# Mutating a nanobody against a DUF1573 domain-containing protein

The target was a DUF1573 domain-containing protein from a Bacteroidota bacterium, and the binder was a 116-residue nanobody.

Target sequence: MRSIVFCLLIFLSYSCFRAEGGKGGEDTKDETKPPVLEFARLTHHFGDVNQGEKVACRFIYRNAGGSDLVIHSAVASCGCTVPSFSREPLPPGGEESMEVVFDTAGRSGKQVKTIYVRSNASNNPVVLTIHAKVVLK

Starting nanobody: QVQLQESGGGLVQAGGSLRLSCAASGNIPSFDYMGWYRQAPGKEREFVAGILNDEIVYADSVKGRFTISRDNAKNTVYLQMNSLKPEDTAVYYCAASDDSLDKEYWGQGTQVTVSS

In silico complex, binder last:
């Protein structure tokens, strides 16, 4: 009955102490580095979708910079396309998602929609694209 | 009802320039968005440049080489393309959305070919 319990207690204390440092933040904060908005992908394909449906996707992004990332706006080229995002500061190394809903009512054929994402990041703005083919039922 | 017509495409040597125009005709609403897209052979249509409520955005691949502008009195959007590269070869499409961003219009496209 040696060492494992002692090591676990030390590890738990060390982990609790470190958890005070921020949510989901694995990277070391460096306030001399600006925030960086990094999306896992910039394009989403819905494929064939039935007219009249609302379809949704998520764009996963992270803060690859050294200071807190704040999304200011996400505006689509068409009101049929509605992005949703958190306005809370995202610490370095943090991850979030942007949900994009596309309303296919009144549309047909090939669709390309553009979302302009503005933030306090140095790589601002970021352009996202969705593609779909709207078919009649 | 509303039609968009692109013009100004053609063949140009690398390093050259072209100016694309897209004019709206018919029963023209106010447009809150006007923009340019392109589709190269075997590729998906991609964003090039847009104006949304007077905010201008460029794709990274064209920043510093292309300039978008609009003439609201003529309901026309322009794309000045400088320092053209063979990679800019594509059909260029104009798009517009009305003042509610609800109704979207597309042009038929104009071919741009950049030879090396």
């Amino acid at each position: 009955m040696r060492s494992i319990v002692f090591c676990l207690l030390i590890f738990l204390s060390y982990s609790c102490f470190r958890a005070e440092g921020g949510k989901g933040g694995e990277d070391t904060k460096d306030e001399t580095k600006p925030p960086v908005l990094e999306f896992a992908r910039l394009t989403h394909h819905f494929g064939d979708v039935n007219q009249g449906e609302k379809v949704a996707c998520r764009f996963i992004y992270r803060n690859a910079g050294g200071s807190d990332l704040v999304i200011h706006s996400a505006v689509a080229s068409c009101g049929c396309t509605v992005p949703s995002f958190s306005r809370e500061p995202l610490p370095p190394g943090g991850e979030e998602s942007m949900e994009v809903v596309f309303d296919t009512a009144g549309r047909s054929g090939k669709q390309v929609k553009t979302i302009y994402v503005r933030s306090n990041a140095s790589n601002n703005p970021v352009v996202l694209t969705i593609h779909a083919k709207v078919v009649l039922k | 009802q509303v039609q968009l017509q692109e013009s100004g495409g053609g063949l140009v040597q690398a390093g050259g320039s072209l100016r694309l125009s897209c004019a709206a005709s018919g029963n023209i609403p106010s447009f809150d968005y006007m923009g340019w897209y392109r589709q190269a052979p075997g590729k998906e249509r991609e964003f090039v440049a847009g104006i949304l409520n007077d905010e201008i955005v460029y794709a990274d691949s064209v920043k510093g080489r292309f300039t978008i502008s609009r003439d609201n009195a003529k309901n026309t959007v322009y794309l000045q393309m400088n320092s053209l590269k063979p990679e800019d070869t594509a059909v260029y499409y104009c798009a517009a959305s009305d003042d509610s961003l609800d109704k979207e219009y597309w042009g038929q496209g104009t071919q741009v070919t950049v030879s090396s």

The site comprised target strand residues, including Val75, Ala76, Val112 to Thr114, Tyr116 and Arg118, and loop residues, including Ser77 to Cys80, Arg107 and Pro125. The nanobody met it with both framework and complementarity-determining regions (CDRs). Nanobody numbering is sequential along the chain.

All structures and mutation effects were inferred from computation, and none was measured. Each trial was built on the best design so far, called the parent.

## Trial 1

p.Gly50Ser/p.Leu52Phe/p.Leu101Ile was predicted to be strongly detrimental to binding relative to the parent, the starting nanobody. In the parent's CDR2, Gly50 grazed target Tyr116, and Leu52 lay against Val75 and Tyr116. CDR3 Leu101 touched target Cys78 and formed a backbone hydrogen bond with Gly79. The variant could not be placed reliably. Larger CDR2 side chains may have crowded Tyr116, but no mutation was isolated.

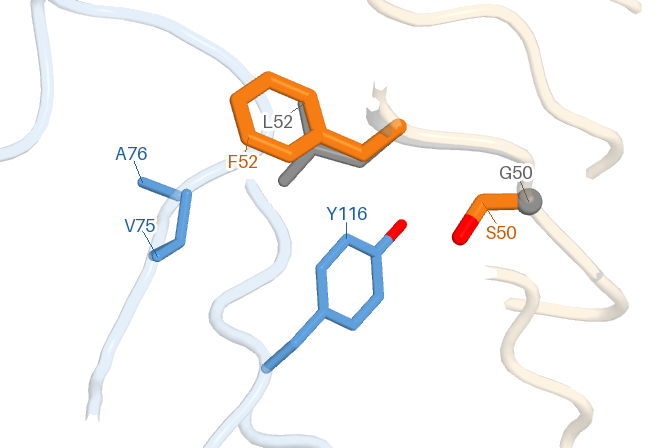
p.Leu52Phe and p.Gly50Ser overlaid on the parent's pose near target Val75, Ala76 and Tyr116, with old side chains gray, new ones orange and target residues blue. Throughout, dashed lines are the polar contacts of just the one model drawn; a bond that most other predictions lack is treated as absent in the text.

## Trial 2

Relative to the parent, p.Tyr33Phe/p.Ser97Phe/p.Glu104Asp was predicted to bind far worse, and its position on the target was uncertain. CDR1 Tyr33 had contacted target Ser77 and hydrogen-bonded to Tyr116. In CDR3, Ser97 had hydrogen-bonded to the target's Ser77 backbone, and Glu104 had paired with Lys113. Both phenylalanines lacked the original hydroxyls, and aspartate shortened the acid's reach, so any of these could have contributed.

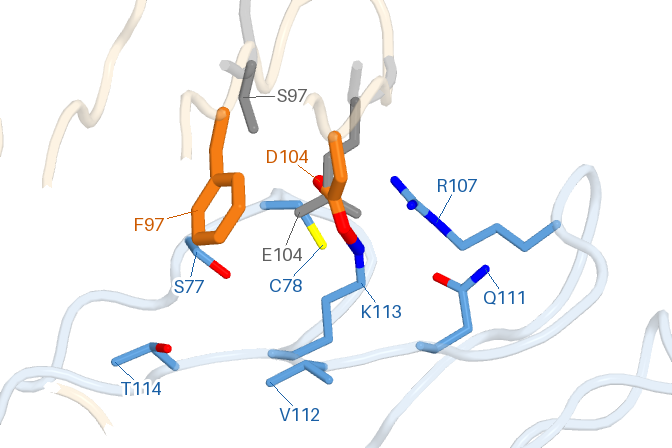
p.Glu104Asp and p.Ser97Phe near target Ser77, Cys78, Arg107 and Lys113.

## Trial 3

After p.Leu52Trp/p.Glu104Tyr, predicted affinity was far below the parent's, with no dependable binding geometry. Tryptophan may have been too large for binder Leu52's place against target Val75 and Tyr116, while neutral tyrosine could not keep the salt bridge to target Lys113.

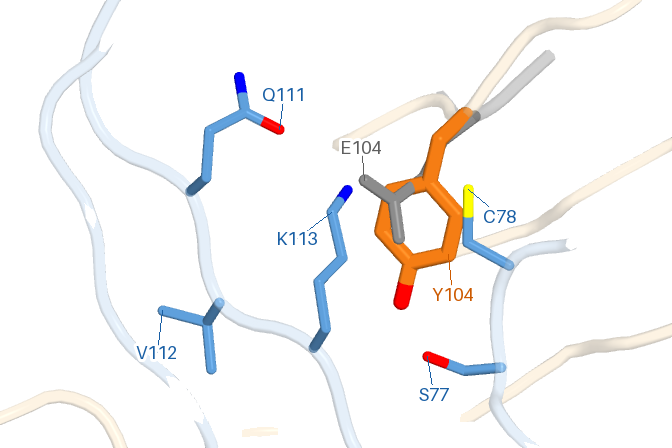
p.Glu104Tyr overlaid on the parent's pose near target Cys78, Val112 and Lys113.

## Trial 4

p.Gly50Thr was expected to be very harmful to binding compared with the parent. This mutation alone left the complex poorly defined, although binder Gly50 had only brushed target Tyr116. Glycine probably mattered by leaving room for that ring, or by allowing a backbone shape that branched threonine disfavored.

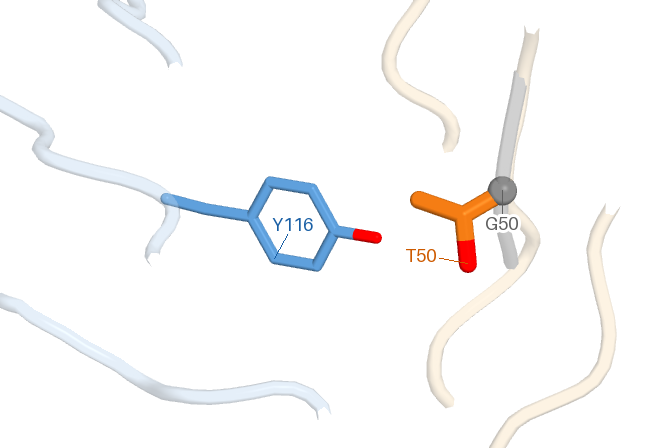
p.Gly50Thr overlaid on the parent's pose beside target Tyr116.

## Trial 5

p.Gly50Leu/p.Leu52Glu/p.Glu55Lys was predicted to bind much more weakly than the parent, and no trustworthy complex emerged. Leucine added bulk at binder position 50, glutamate put a charge where Leu52 had met target Val75 and Tyr116, and lysine brought a like charge toward target Arg118, which Glu55 had skimmed. Given trial 4, losing the glycine might have been enough.

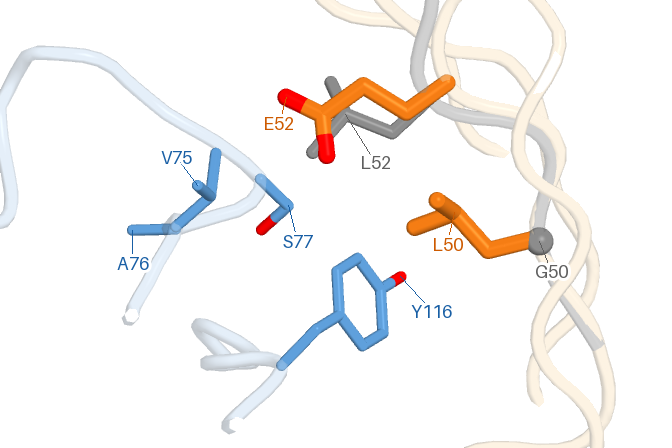
p.Leu52Glu and p.Gly50Leu overlaid on the parent's pose near target Val75, Ala76 and Tyr116.

## Trial 6

With p.Leu52Ser/p.Leu101Ile/p.Asp102Tyr, computed affinity fell far below the parent's, and the nanobody found no convincing placement. Serine offered little nonpolar surface to target Val75 and Tyr116. In CDR3, the new side chains may have disturbed Leu101's contacts with target Cys78 and Gly79, or the hydrogen bond from Asp102's backbone to target Arg107.

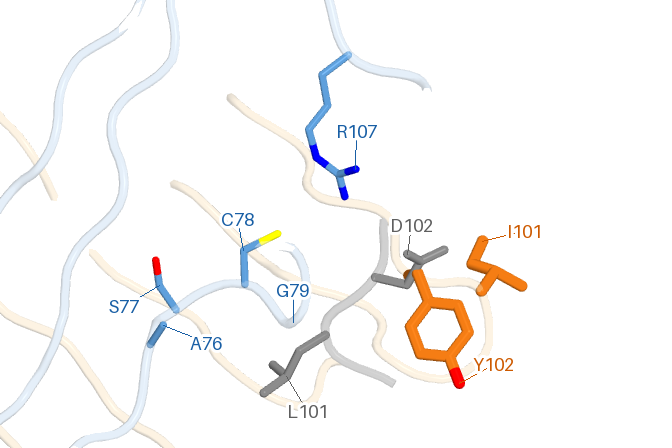
p.Asp102Tyr and p.Leu101Ile overlaid on the parent's pose near target Cys78, Gly79 and Arg107.

## Trial 7

p.Asp102Glu/p.Glu104Asn was predicted to impair binding severely relative to the parent, again without a reliable complex. Binder position 102 kept its charge near target Arg107, but position 104 became shorter and neutral. Losing the salt bridge to target Lys113 was a plausible cause, though it was not tested separately.

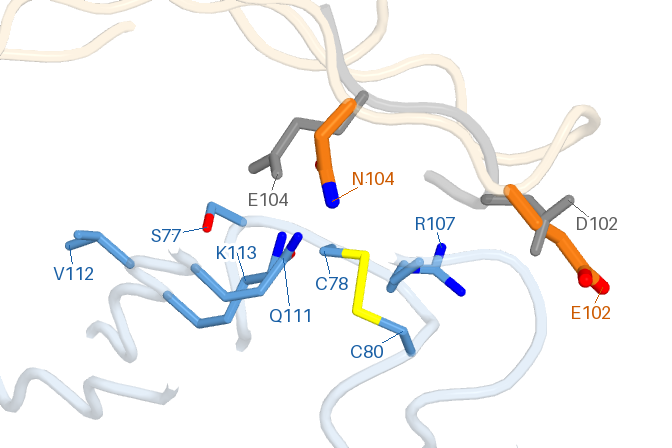
p.Asp102Glu and p.Glu104Asn overlaid on the parent's pose near target Arg107 and Lys113.

## Trial 8

Relative to the parent, p.Asp99Phe was expected to bind far better. CDR3 Asp99 had made no consistent target contact, whereas phenylalanine lay across target Ser77, Cys78 and Gly79, small residues whose exposed surface probably suited a broad ring.

Neighboring contacts shifted too. Binder Glu104 gained contact with Cys78 and a salt bridge to target Arg107, while binder Leu101 left Cys78 and Gly79, and Asp102 lost its backbone hydrogen bond to Arg107. The variant became the parent.

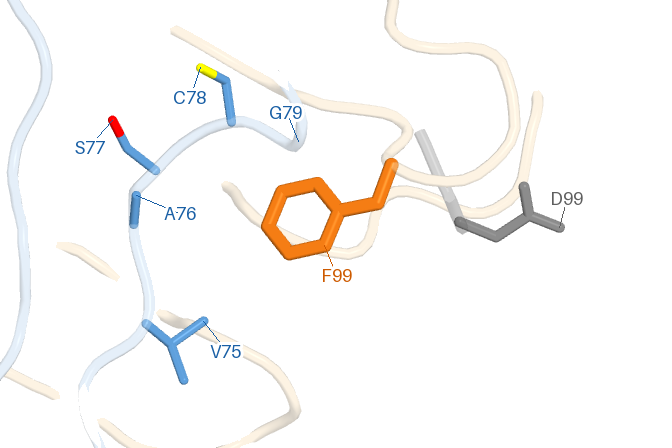
p.Asp99Phe near target Ser77, Cys78 and Gly79, with the old binder overlaid on the new pose.

## Trial 9

After p.Asn53Leu/p.Glu55Ile/p.Val57Ala in CDR2, predicted affinity was higher than the parent's. Position 53 had no lasting target contact before or after. Glu55, by then salt-bridged to target Arg118, gave way to an isoleucine touching both Arg118 and Tyr116. Ala57 kept valine's contact with Tyr116 but not with target Pro125, and binder Tyr33 lost its hydrogen bond to Tyr116.

Nonpolar cover from Ile55 may have outweighed the lost polar bonds, but credit could not be divided. All three mutations were carried forward.

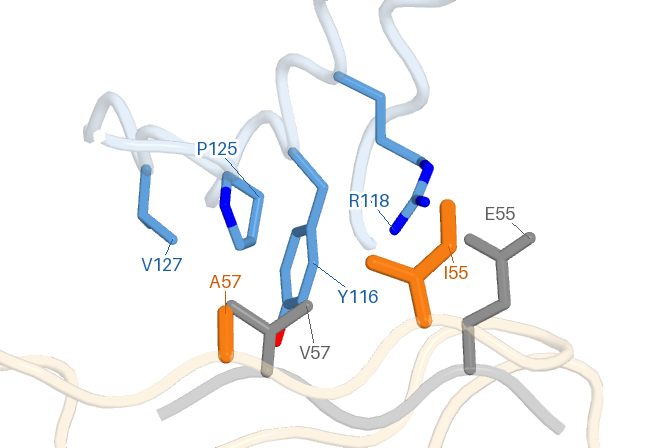
p.Val57Ala and p.Glu55Ile near target Tyr116, Arg118 and Pro125.

## Trial 10

p.Tyr33Gln/p.Ala57Met/p.Phe99Met was expected to be highly detrimental to binding relative to the parent. Binder Met57 reached beyond target Tyr116 to Pro125, Val126 and Val127. However, binder Gln33 only grazed Ser77, Met99 exchanged Ser77 and Cys78 for a faint contact with Val75, and Ile55 left Tyr116. Methionine's added contacts apparently did not offset these losses, which included both aromatic rings.

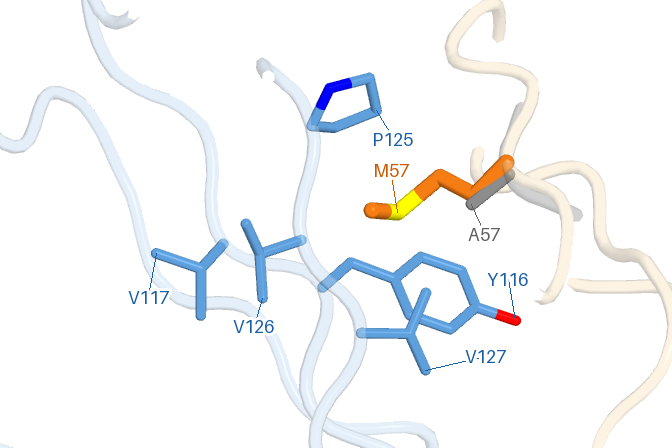
p.Ala57Met near target Tyr116, Pro125, Val126 and Val127.

## Trial 11

p.Tyr33Arg was predicted to bind worse than the parent. Arginine kept contact with target Ser77 and hydrogen-bonded to the Ala76 backbone, but lost tyrosine's contact with Tyr116. Binder Phe99 also left Ser77 and gained Gly79. A compact ring seemed to suit position 33 better than a flexible, charged chain, despite the new hydrogen bond.

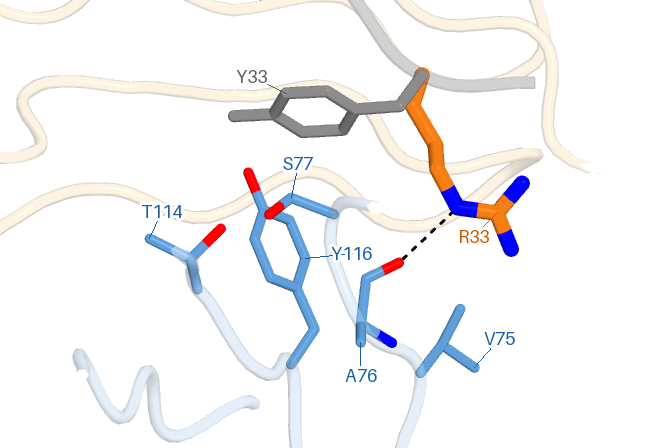
p.Tyr33Arg near target Ala76, Ser77 and Tyr116.

## Trial 12

With p.Ile51Thr/p.Ser97Arg, computed affinity was much lower than the parent's. CDR2 position 51 remained in marginal contact with target Tyr116. Arg97 replaced serine's hydrogen bond to the target Ser77 backbone with one to Ala76, and rested against Ser77 and Cys78. Meanwhile, binder Phe99 lost Cys78 and Ile55 lost Tyr116. Arginine may have competed with Phe99 for space, although an effect of Thr51 was not excluded.

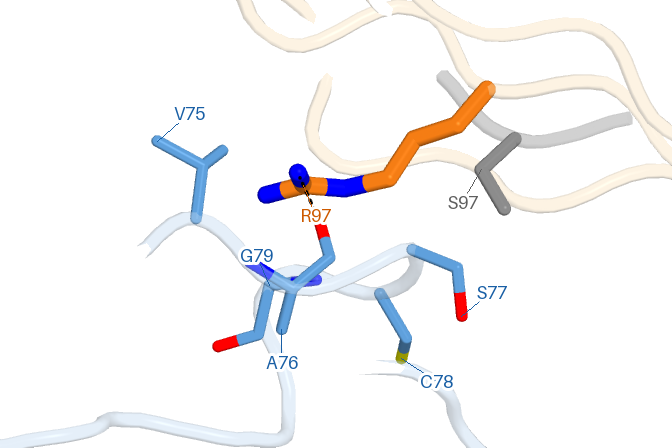
p.Ser97Arg near target Ala76, Ser77 and Cys78.

## Trial 13

p.Tyr33Ser/p.Ala57Ile/p.Ser97Phe was predicted to be far less favorable for binding than the parent, and gave no credible arrangement. It removed the binder's ring from target Ser77 and Tyr116, added bulk beside Tyr116, and eliminated the hydroxyl that had bonded to the Ser77 backbone. As in trials 2 and 12, replacement of binder Ser97 came with other mutations, so its share was uncertain.

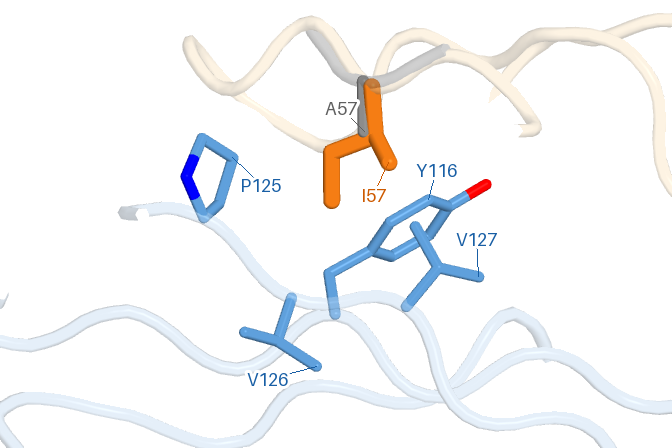
p.Ala57Ile near target Tyr116, Pro125 and Val127.

## Trial 14

Relative to the parent, p.Ala57Asn/p.Glu104Met was expected to bind far more weakly, and its placement was unreliable. Asparagine put a polar group where binder Ala57 had touched target Tyr116. Methionine might have covered target Cys78 as Glu104 did, but could not form salt bridges with Arg107 and Lys113. Every variant lacking Glu104 had fared poorly, though each carried another mutation.

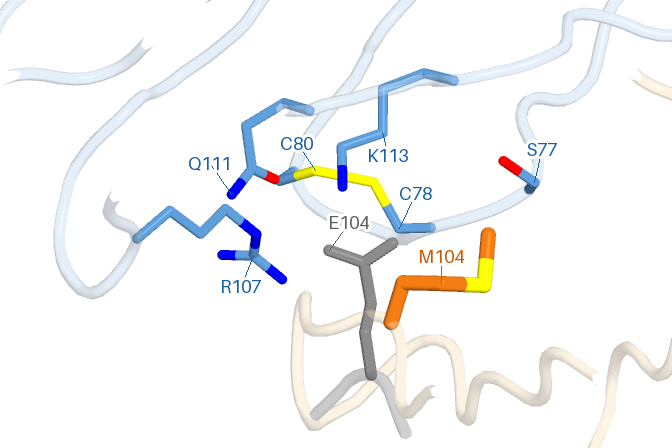
p.Glu104Met overlaid on the parent's pose near target Cys78, Arg107 and Lys113.

## Trial 15

After p.Ile55Glu/p.Phe99Arg, predicted affinity was about the same as the parent's. Binder Glu55 regained its salt bridge to target Arg118 and touched Pro125 instead of Tyr116. Arg99 covered target Ser77 and Cys78, as phenylalanine had, and hydrogen-bonded to the Ala76 backbone. Elsewhere in the binder, Ala57 reached Pro125, Asp102 touched Gly79 and bonded to the Cys80 backbone, and Glu104 left Cys78.

Arginine's flat end group may have stood in for the ring, or the mutations may have offset each other. The parent was retained.

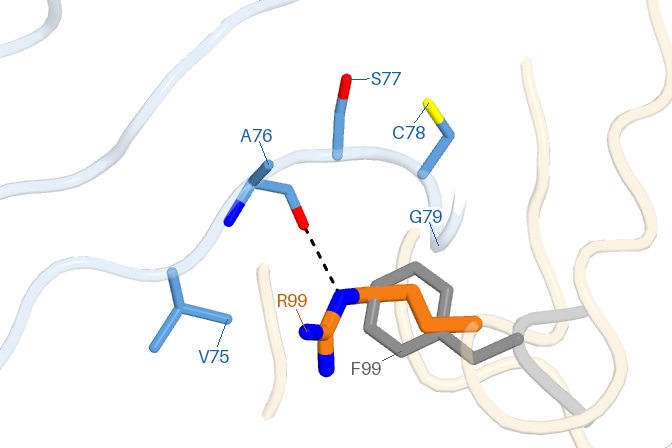
p.Phe99Arg near target Ala76, Ser77 and Cys78.

## Trial 16

p.Pro29Gly was expected to be neutral for binding relative to the parent. Neither residue at this CDR1 position made a persistent target contact, and any added flexibility had no evident effect. The parent remained unchanged.

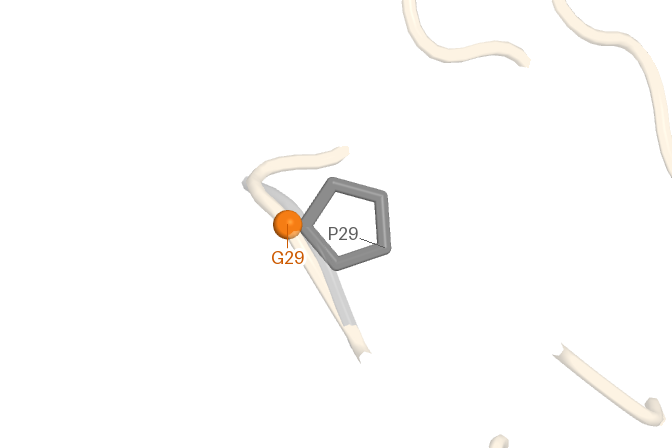
p.Pro29Gly, with no target residue close enough to be drawn.

## Trial 17

p.Pro29Gly/p.Tyr33Phe was predicted to bind better than the parent. Binder Gly29 again stayed clear of the target. Phe33 kept tyrosine's contact with target Ser77 but lost that with Tyr116, while binder Leu52 gained target Ala76.

Since p.Pro29Gly alone had been neutral, the gain probably came from Phe33, though the pair may have cooperated. Tyr33's hydrogen bond had disappeared in trial 9, so its hydroxyl may have become dispensable. In trial 2, that bond had still been present in the parent, and other mutations had accompanied Phe33. Both mutations were kept.

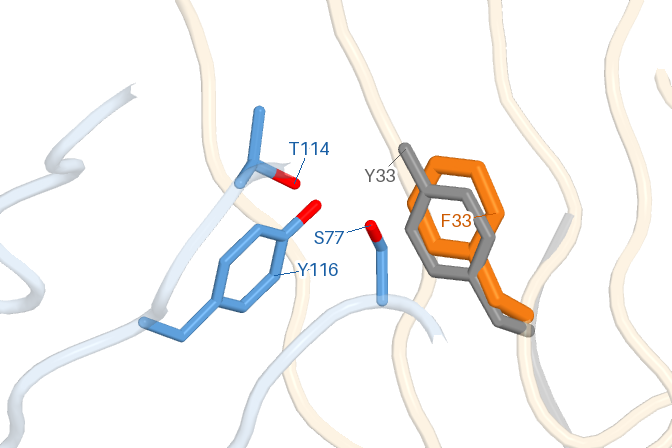
p.Tyr33Phe near target Ser77, Thr114 and Tyr116.

## The final design and what the target favored

The best design carried p.Pro29Gly/p.Tyr33Phe/p.Asn53Leu/p.Glu55Ile/p.Val57Ala/p.Asp99Phe. It was predicted to bind far better than the starting nanobody, with a confidently modelled interface.

Final nanobody: QVQLQESGGGLVQAGGSLRLSCAASGNIGSFDFMGWYRQAPGKEREFVAGILLDIIAYADSVKGRFTISRDNAKNTVYLQMNSLKPEDTAVYYCAASDFSLDKEYWGQGTQVTVSS

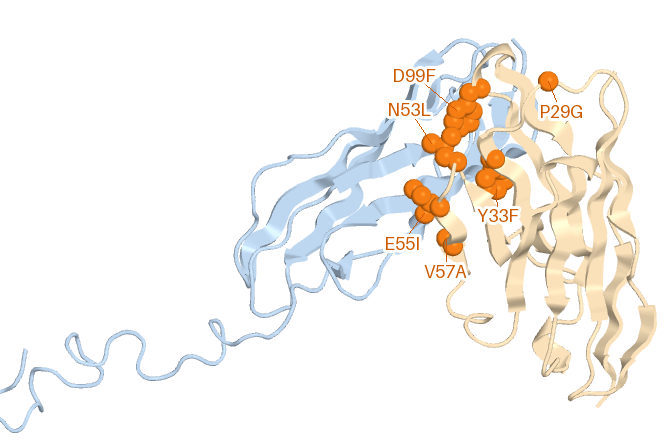
The final complex, with the target pale blue, the binder pale orange and side chains differing from the start as orange spheres.

The predictions favored broad side chains over target Ser77 and Cys78. Phenylalanine at binder position 99 gave the clearest gain, and arginine there was tolerated alongside Glu55. Position 33 favored a ring against Ser77, ultimately phenylalanine, while small, polar Ser97 bonded to the Ser77 backbone.

Around target Tyr116, they favored glycine at binder position 50, whose backbone hydrogen-bonded to it in the final model, and the nonpolar set of Leu52, Ile55 and Ala57. Target Arg107 and Lys113 were matched by binder Glu104, with Asp102 also pairing with Arg107. The framework, never mutated, completed the interface: Tyr37, Phe47 and Trp106 together covered target Val112, Thr114, Tyr116 and Val127, and Glu44 met His45 and His131.

Single mutations argued against threonine at binder position 50 and arginine at 33. Combined mutations, less conclusively, argued against replacing Leu52, enlarging Ser97, or shortening or neutralizing Glu104. The predictions did not favor new contacts that came at the expense of existing ones around target Ser77, Cys78 and Tyr116 in trials 10 to 12, so an added contact was best judged together with what it displaced.